# Side-chain recognition between a minibinder and alkyl hydroperoxide reductase C

The target was alkyl hydroperoxide reductase C.

Target sequence: MNFVGHEIEDFKVNAYQDGETKEVTKADVLGKWSIFFFYPADFSFVCPTELEALQDEYENFKQADAEIYSVSEDTEFVHKAWAEASEKIGKIKYHMLADPAGKLARMFDVLDEDAGQAYRGVFIVDPDGKIQSYTINNMGIGRSAAEILRTLQAAQFVREHGDRVCPANWKPGQDSIKPSLDLVGKL

Starting minibinder: GRYEYAVLAMPVDAGDGTLVIVPVEQLLRDGRMVRRRVRLQRVRPEEAAARLRPLAEESLARFRREVAPLVDDPPPVTPIEIEPGGRPYVVVRN

Predicted structure:
């Protein structure tokens, strides 16, 4: 299924953030940009490298007015235990969503039903709750926080400049294209 | 393939005056989770330390009974280790 342009469904999940457990709903997500960052499991090896890399970039995501929601099928108590046991995970300040019922992983079609864990999916969701871009990596392929940020900023630019598009490798501050039939064959 | 088995039973503050012990049993093959079992037990703080080893032993007994027969080269069972602060875990690898 292609999710681009589709609105996320209602959800209500528990989360861990900075020592506290809390509840997160679709209403909390609407009105701002969101990154949903799925990973297979707490207390694993590849996932902490990715989650730490996201934290290292978190100030840049906040400056882009975006929230990060990591997601695994673990409960919020497993998240808390992991954060207390691991110095790298303990530094995380973004929301760690708990999806033990599989609601989010099924919604984004990243649930491995046999293993009860999520594939490595990343979904960029706009303020209307609509998915703008996503990737799903095989288990051995870690994701780049810098590329997620770049794609987020490109999506934000396109939303704000409805008559323009971002060319290949675009970064903030570079030229964009205003599509026109006059440009066909000239680019 | 390379198998790793880990059992982690950590108490965390539930925020309501109780602790939650989270026994996490994981079997990995070549870094991929192929079996996982997570349970939650809410306990009074004074009971938590006494529950950690029995819960870890229950998980290890389950590994021996239900998981080890399903893998070609099950890793050897190691003694249950309790971390400083009363956090037992077992890492079993081949």
């Amino acid at each position: 299924m292609n999710f681009v342009g589709h609105e996320i469904e209602d959800f209500k999940v528990n989360a861990y953030q900075d020592g506290e457990t809390k509840e997160v709903t679709k209403a909390d997500v609407l009105g701002k940009w969101s990154i949903f960052f799925f990973y297979p499991a707490d207390f694993s090896f590849v996932c902490p490298t990715e989650l730490e890399a996201l934290q290292d970039e978190y100030e840049n995501f906040k400056q882009a007015d975006a929230e990060i929601y990591s997601v695994s099928e673990d409960t919020e108590f497993v998240h808390k235990a992991w954060a207390e046991a691991s110095e790298k995970i303990g530094k995380i300040k973004y929301h760690m969503l708990a999806d033990p019922a599989g609601k989010l992983a099924r919604m984004f079609d990243v649930l491995d039903e046999d293993a009860g864990q999520a594939y490595r999916g990343v979904f960029i969701v706009d303020p209307d709750g609509k998915i703008q871009s996503y990737t799903i990596n095989n288990m051995g392929i870690g994701r780049s926080a810098a590329e997620i940020l770049r794609t987020l900023q490109a999506a934000q630019f396109v939303r704000e400049h409805g008559d323009r598009v971002c060319p290949a490798n675009w970064k903030p501050g570079q030229d964009s294209i205003k599509p026109s039939l006059d440009l066909v064959g000239k680019l | 393939g390379r198998y790793e088995y880990a059992v982690l039973a950590m108490p965390v503050d539930a925020g309501d005056g109780t602790l939650v012990i989270v026994p996490v049993e994981q079997l990995l093959r070549d870094g991929r989770m192929v079996r996982r079992r997570v349970r939650l037990q809410r306990v009074r703080p004074e009971e938590a330390a006494a529950r950690l080893r029995p819960l870890a032993e229950e998980s290890l007994a389950r590994f021996r009974r239900e998981v080890a027969p399903l893998v070609d080269d099950p890793p050897p069972v190691t003694p249950i280790e309790i971390e400083p602060g009363g956090r037992p875990y077992v890492v079993v690898r081949n």

All structures and binding outcomes described here were predicted by computation, and none was measured in an assay.

## The binder's first two strands and its loops

Round 1 entered M10E+R87A against the starting design, the first incumbent, and the prediction was a regression. The replacements put an acid in place of methionine on the binder's first strand and removed a positive charge from a loop. Neither design could be placed reliably on the target, so no contact explained the loss.

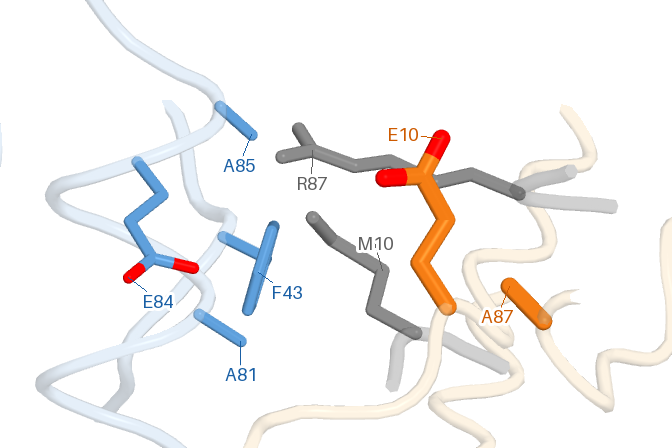
M10E+R87A near target F43, A81, E84 and A85, with old side chains in gray, new ones in orange and target residues in blue. Dashes in these pictures mark polar contacts in a single prediction; a bond that most other predictions lack is treated as absent in the text.

In round 2, the V12M variant ranked below the incumbent for predicted binding. A compact, branched side chain on the first strand became longer and more flexible, and the binder's position remained uncertain.

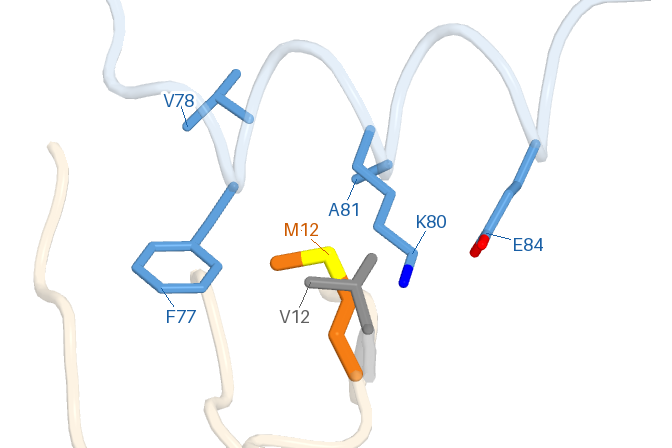
V12M with target F77, K80, A81 and E84.

V22A, in round 3, was predicted to reduce affinity. It took hydrophobic bulk from the second strand, and alanine generally suits a strand less well than valine, but there was no trustworthy complex in which to trace the effect.

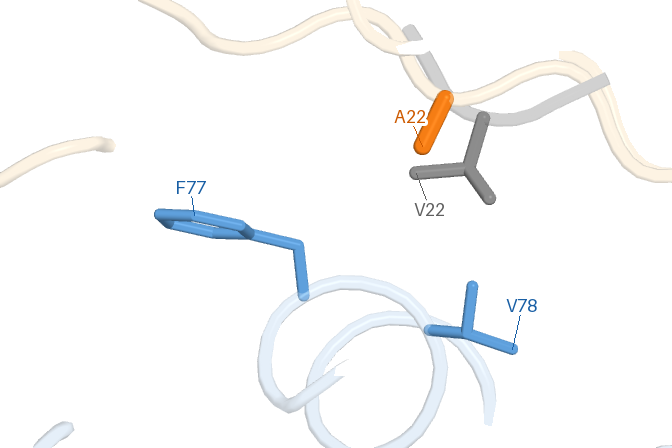
V22A with target F77 and V78.

Following V22E+R32E in round 4, the binder was expected to bind more weakly. The same valine became an acid, and a charge on the third strand was reversed. Once more, no definite binding mode emerged.

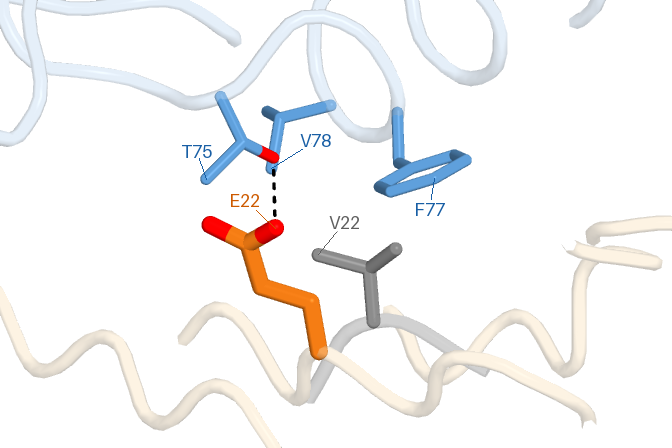
V22E with target T75, F77 and V78.

Round 5's D13Q made the modelled binding worse. Glutamine lengthened this first-strand side chain and removed its charge, while leaving the placement unresolved.

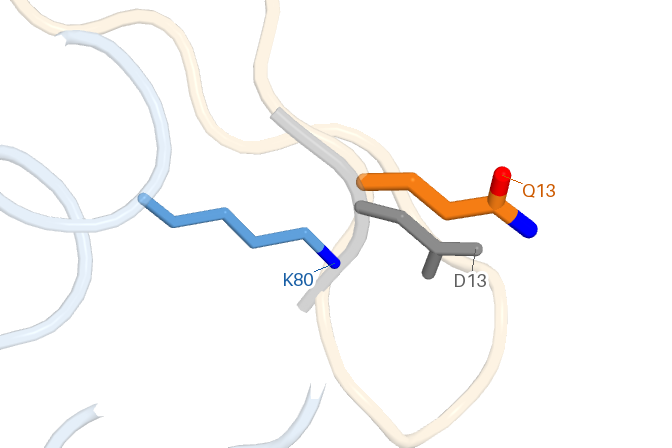
D13Q with target K80.

For A14W+R87V in round 6, the computed verdict was worse binding. Both replacements added hydrophobic surface to binder loops, yet the binder found no dependable site. The starting design remained the incumbent.

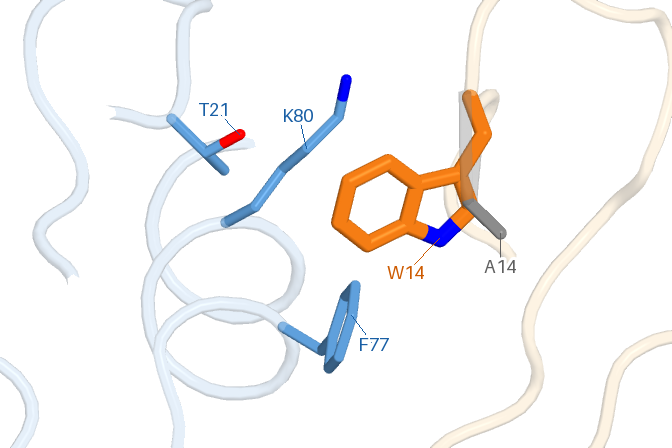
A14W with target T21, F77 and K80, the old binder laid onto the new pose.

## The third strand and its neighbors

Round 7 entered L40D+R87S, a predicted improvement on the incumbent. The binder now had a defined position on the target. Its D40, on the third strand, lay against target T75 and formed a hydrogen bond with it, while its S87 made no lasting contact. A carboxylate can accept a hydrogen bond where a leucine side chain cannot, which made D40 the likelier cause, although it was never tested alone. Both replacements were carried forward.

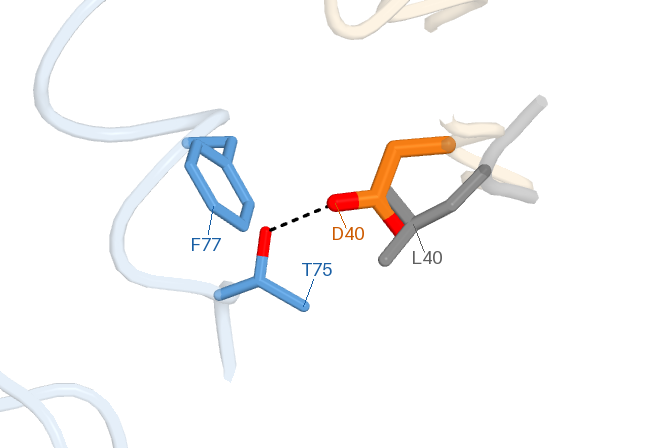
L40D with target T75 and F77.

Benchmarked against this new incumbent in round 8, V12A+R42Y ranked far lower for predicted binding. Binder V12 had rested against target F77, K80 and A81, whereas binder R42 had only grazed F77. The variant could no longer be positioned with confidence. Alanine probably left too little side chain to cover that patch, though the tyrosine may have shared the blame.

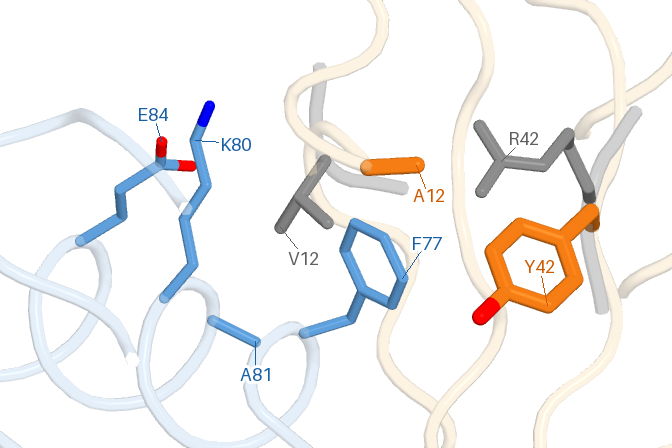
V12A+R42Y with target F77, K80, A81 and E84, the variant laid onto the earlier design's pose.

M33F+R36E, in round 9, was computed to lower affinity. Binder M33 had made only glancing contact with target A41 and Q117. Binder R36 had done much more: it leaned on A41, hydrogen-bonded to the backbone of target D42 and formed a salt bridge with target D74. The defined binding mode disappeared in the variant. A glutamate facing those aspartates would be expected to turn attraction into repulsion, but its effect could not be separated from the phenylalanine's.

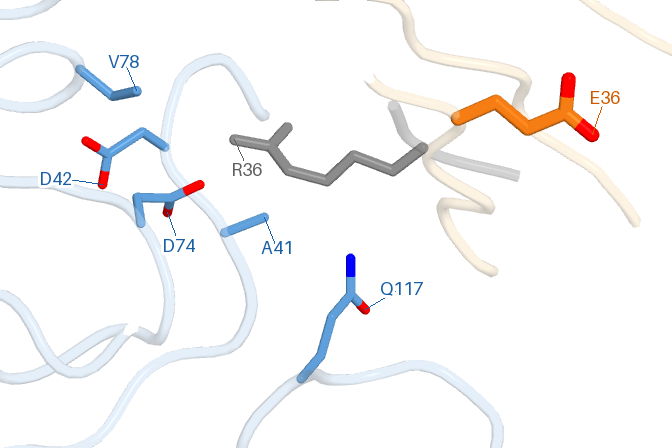
R36E with target A41, D42, D74, V78 and Q117.

Following A14K+L28V in round 10, the binder was predicted to bind far more weakly. In the incumbent, its loop residue A14 sat against target F77 and its second-strand L28 against target F45. The variant had no reliable placement. A long, charged lysine may have fitted poorly beside one aromatic ring, or the shorter valine may have fallen short of the other.

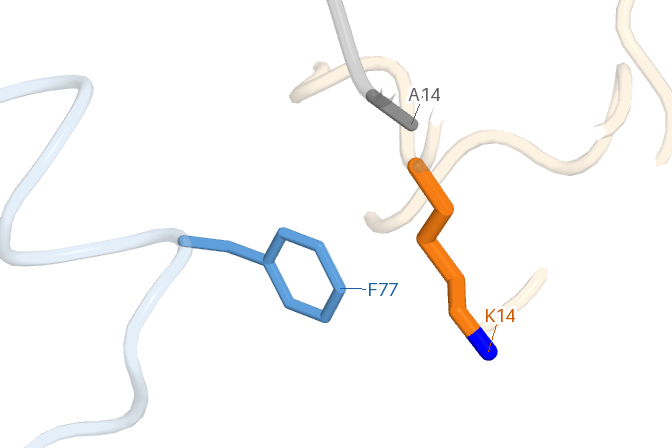
A14K with target F77.

## Side chains across the binder's sheet

In round 11, A6L made the binder bind better in the prediction. The first-strand alanine had no consistent contact with the target, but leucine reached target F43, and binder M10 also came to rest against target E84. Extending a hydrophobic side chain toward an aromatic ring plausibly buried more nonpolar surface. This gain belonged to a single replacement, and the variant became the incumbent.

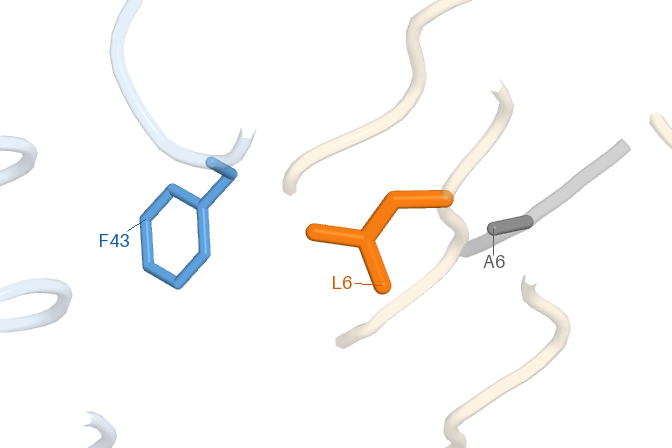
A6L with target F43.

For P23I+E25L in round 12, the computed verdict was better binding. Neither second-strand position engaged the target before or after, but the binder shifted. Its V24 met target V78, and its R35 lay against target D114 and hydrogen-bonded to that residue's backbone. In exchange, binder M10, V12 and V22 lost their respective contacts with target E84, K80 and A81.

The benefit was presumably indirect. Proline lacks the backbone amide hydrogen used in strand pairing, so isoleucine may have made the sheet more regular, although the two replacements were not tried separately. Both were kept.

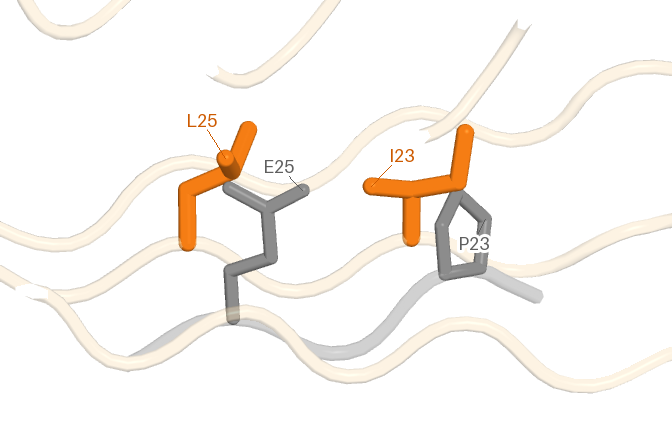
P23I+E25L, with no target residue close enough to be drawn.

Round 13 entered M10L, with essentially no predicted change from the incumbent. The binder's methionine had sat against target A81, which leucine only brushed. Binder V12 traded target F77 for K80, and binder D40 came close to the like charge of target E76. Position 10 appeared to tolerate either hydrophobic side chain, and methionine stayed.

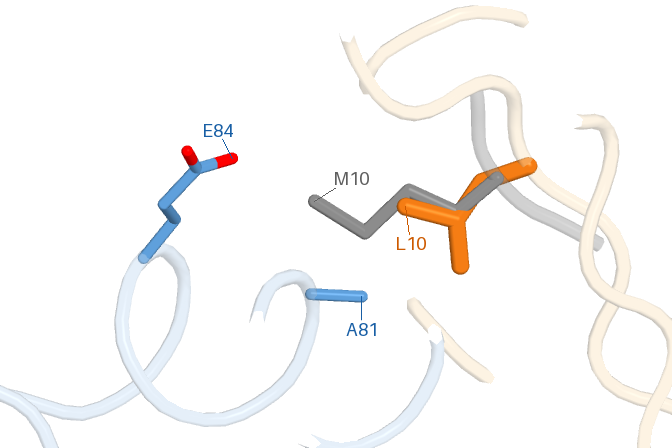
M10L with target A81 and E84.

## Polar side chains and the binder's periphery

Benchmarked against the incumbent in round 14, R36H+P84L ranked higher for predicted binding. Binder H36 kept the contact with target A41 and formed a hydrogen bond to target D74 in place of the arginine's salt bridge. The hydrogen bonds from this position to the backbones of target D42 and A115 were lost. The binder's loop position 84 stayed clear of the interface.

Elsewhere, binder V22 regained target A81, V24 moved from target V78 to F43, and Q26 formed a hydrogen bond to the F43 backbone. Binder M33 lost target Q117, and R35 lost its bond to the D114 backbone. The salt bridge was evidently dispensable, and the shorter histidine may have let the second strand settle more favorably, though P84L could also have contributed. The pair was carried forward.

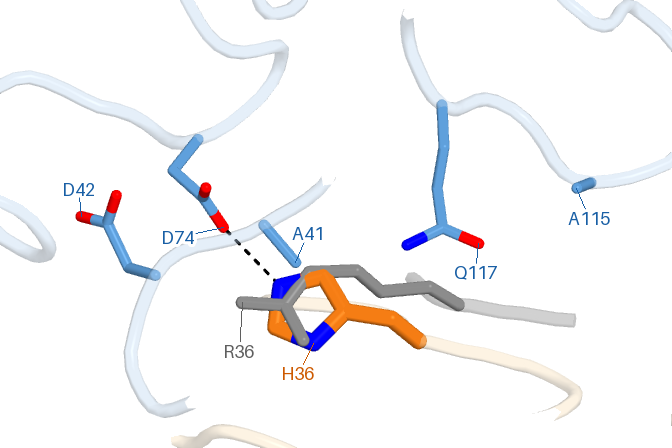
R36H with target A41, D42, D74, A115 and Q117.

Q41A, in round 15, was predicted to be roughly neutral for affinity. Neither side chain at this third-strand position engaged the target. Binder V24, L28 and M33 picked up target V78, F45 and Q117 respectively, while V22 lost target A81 and R35 lost target A115. These exchanges brought no net benefit, and the incumbent stood.

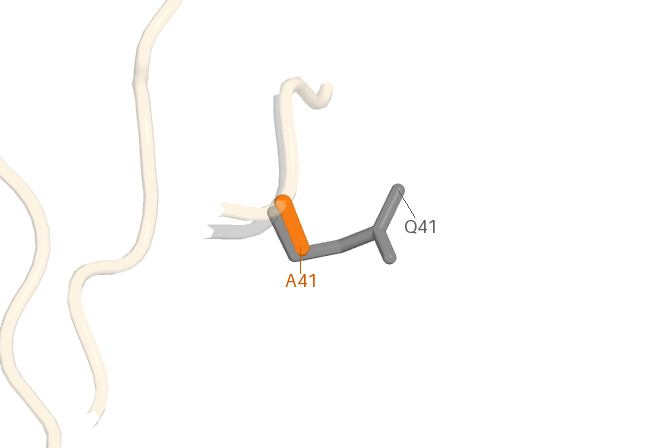
Q41A, with no target residue close enough to be drawn.

Following Q26T in round 16, the binder was expected to bind more weakly. Its second-strand glutamine had hydrogen-bonded to the backbone of target F43, whereas threonine held no contact, and binder R35 also lost target A115. Threonine can form hydrogen bonds too, so the likely shortcoming was its reach.

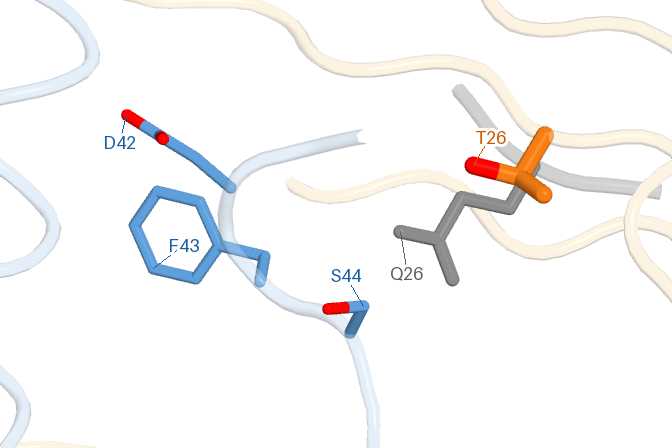
Q26T with target D42, F43 and S44.

In round 17, A49E left the modelled binding about the same. This position in the binder's first helix made no persistent target contact with either side chain. Binder V24, M33 and R35 recovered target V78, Q117 and the D114 backbone respectively, and V22 lost target A81. Several of these changes had also followed Q41A, suggesting that they were marginal contacts that came and went easily. The replacement was not kept.

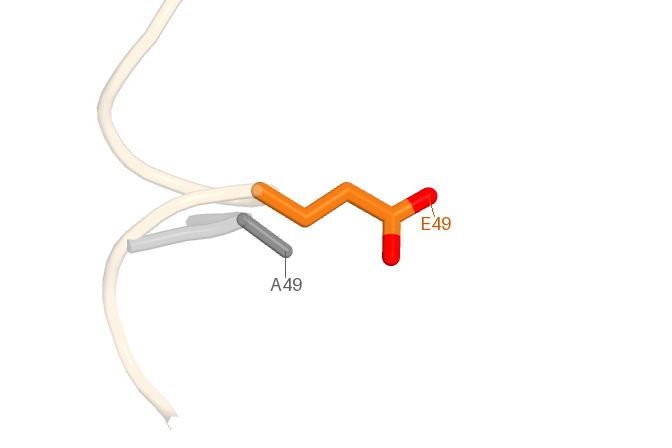
A49E, with no target residue close enough to be drawn.

For H36D+D40T in round 18, the computed verdict was far worse binding. Binder D36 lost the hydrogen bond to target D74 and only skimmed A41 and Q117. Binder T40 lost the hydrogen bond to target T75 and the contact with F77, retaining a faint touch on T75 and V78. The binder shifted, and although its L28 gained target F45, its M33 lost target A41, and its R35 and R37 both lost target A115.

As in round 9, an acid at binder position 36 was probably repelled by target D74. Both polar anchors changed together, however, so neither could be assigned the whole loss.

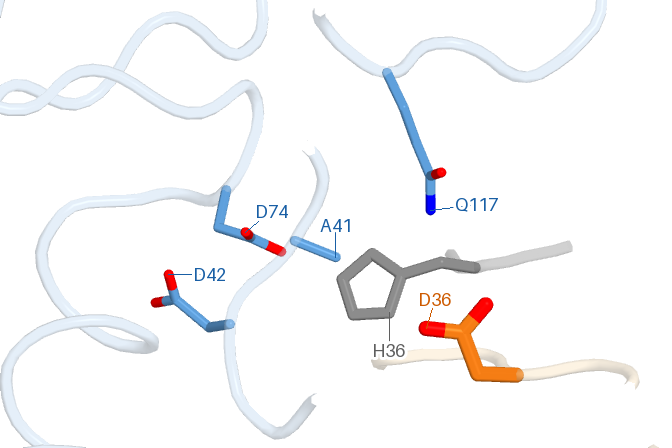
H36D with target A41, D42, D74 and Q117.

## The assembled interface

The best design was the round 14 variant, carrying A6L+P23I+E25L+R36H+L40D+P84L+R87S. Its predicted binding was far better than that of the start, and its interface was modelled with confidence.

Final minibinder: GRYEYLVLAMPVDAGDGTLVIVIVLQLLRDGRMVRHRVRDQRVRPEEAAARLRPLAEESLARFRREVAPLVDDPPPVTPIEIELGGSPYVVVRN

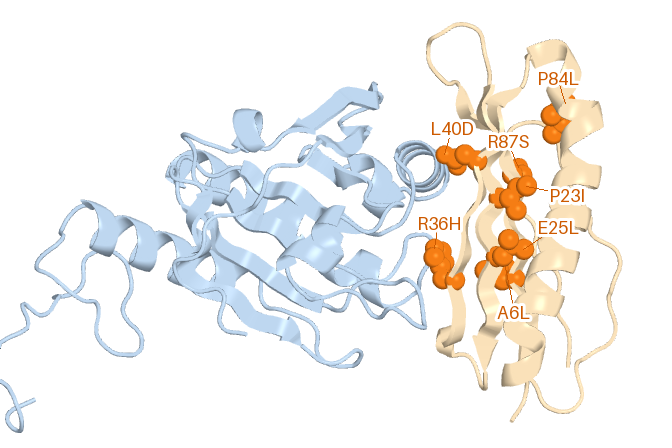
The whole final complex, with the target in pale blue, the binder in pale orange and the side chains that differ from the start as orange spheres.

The predictions favored a sheet that laid nonpolar side chains over the target's helical patch of F77, V78 and A81. Binder M10, V12, A14, V20, V22 and V38 covered this patch, and D13 added a backbone hydrogen bond to target K80. Leucine served about as well as methionine at position 10. Every variant that altered V12, D13, A14 or V22 fared worse, though often alongside another replacement or before the binder had a defined position.

At the target's loops, the predictions favored hydrophobic cover for F43, supplied by binder L8 and V24, and a polar side chain long enough to reach its backbone, supplied by Q26. Leucine was preferred to alanine at binder position 6, even though its own contact with F43 did not persist in the final model.

Along the third strand, the favored arrangement had a hydrogen-bonding, nonacidic residue at binder position 36 facing target D74, and an aspartate at position 40 bonded to target T75. Between and beside these sites, binder M33 rested on target A41, while R35 and R37 engaged target A115. The changes to avoid, on these predictions, were an acid at position 36, a shortened side chain at position 26 and, less certainly, the loss of D40 or the trimming of the valines that covered the helix.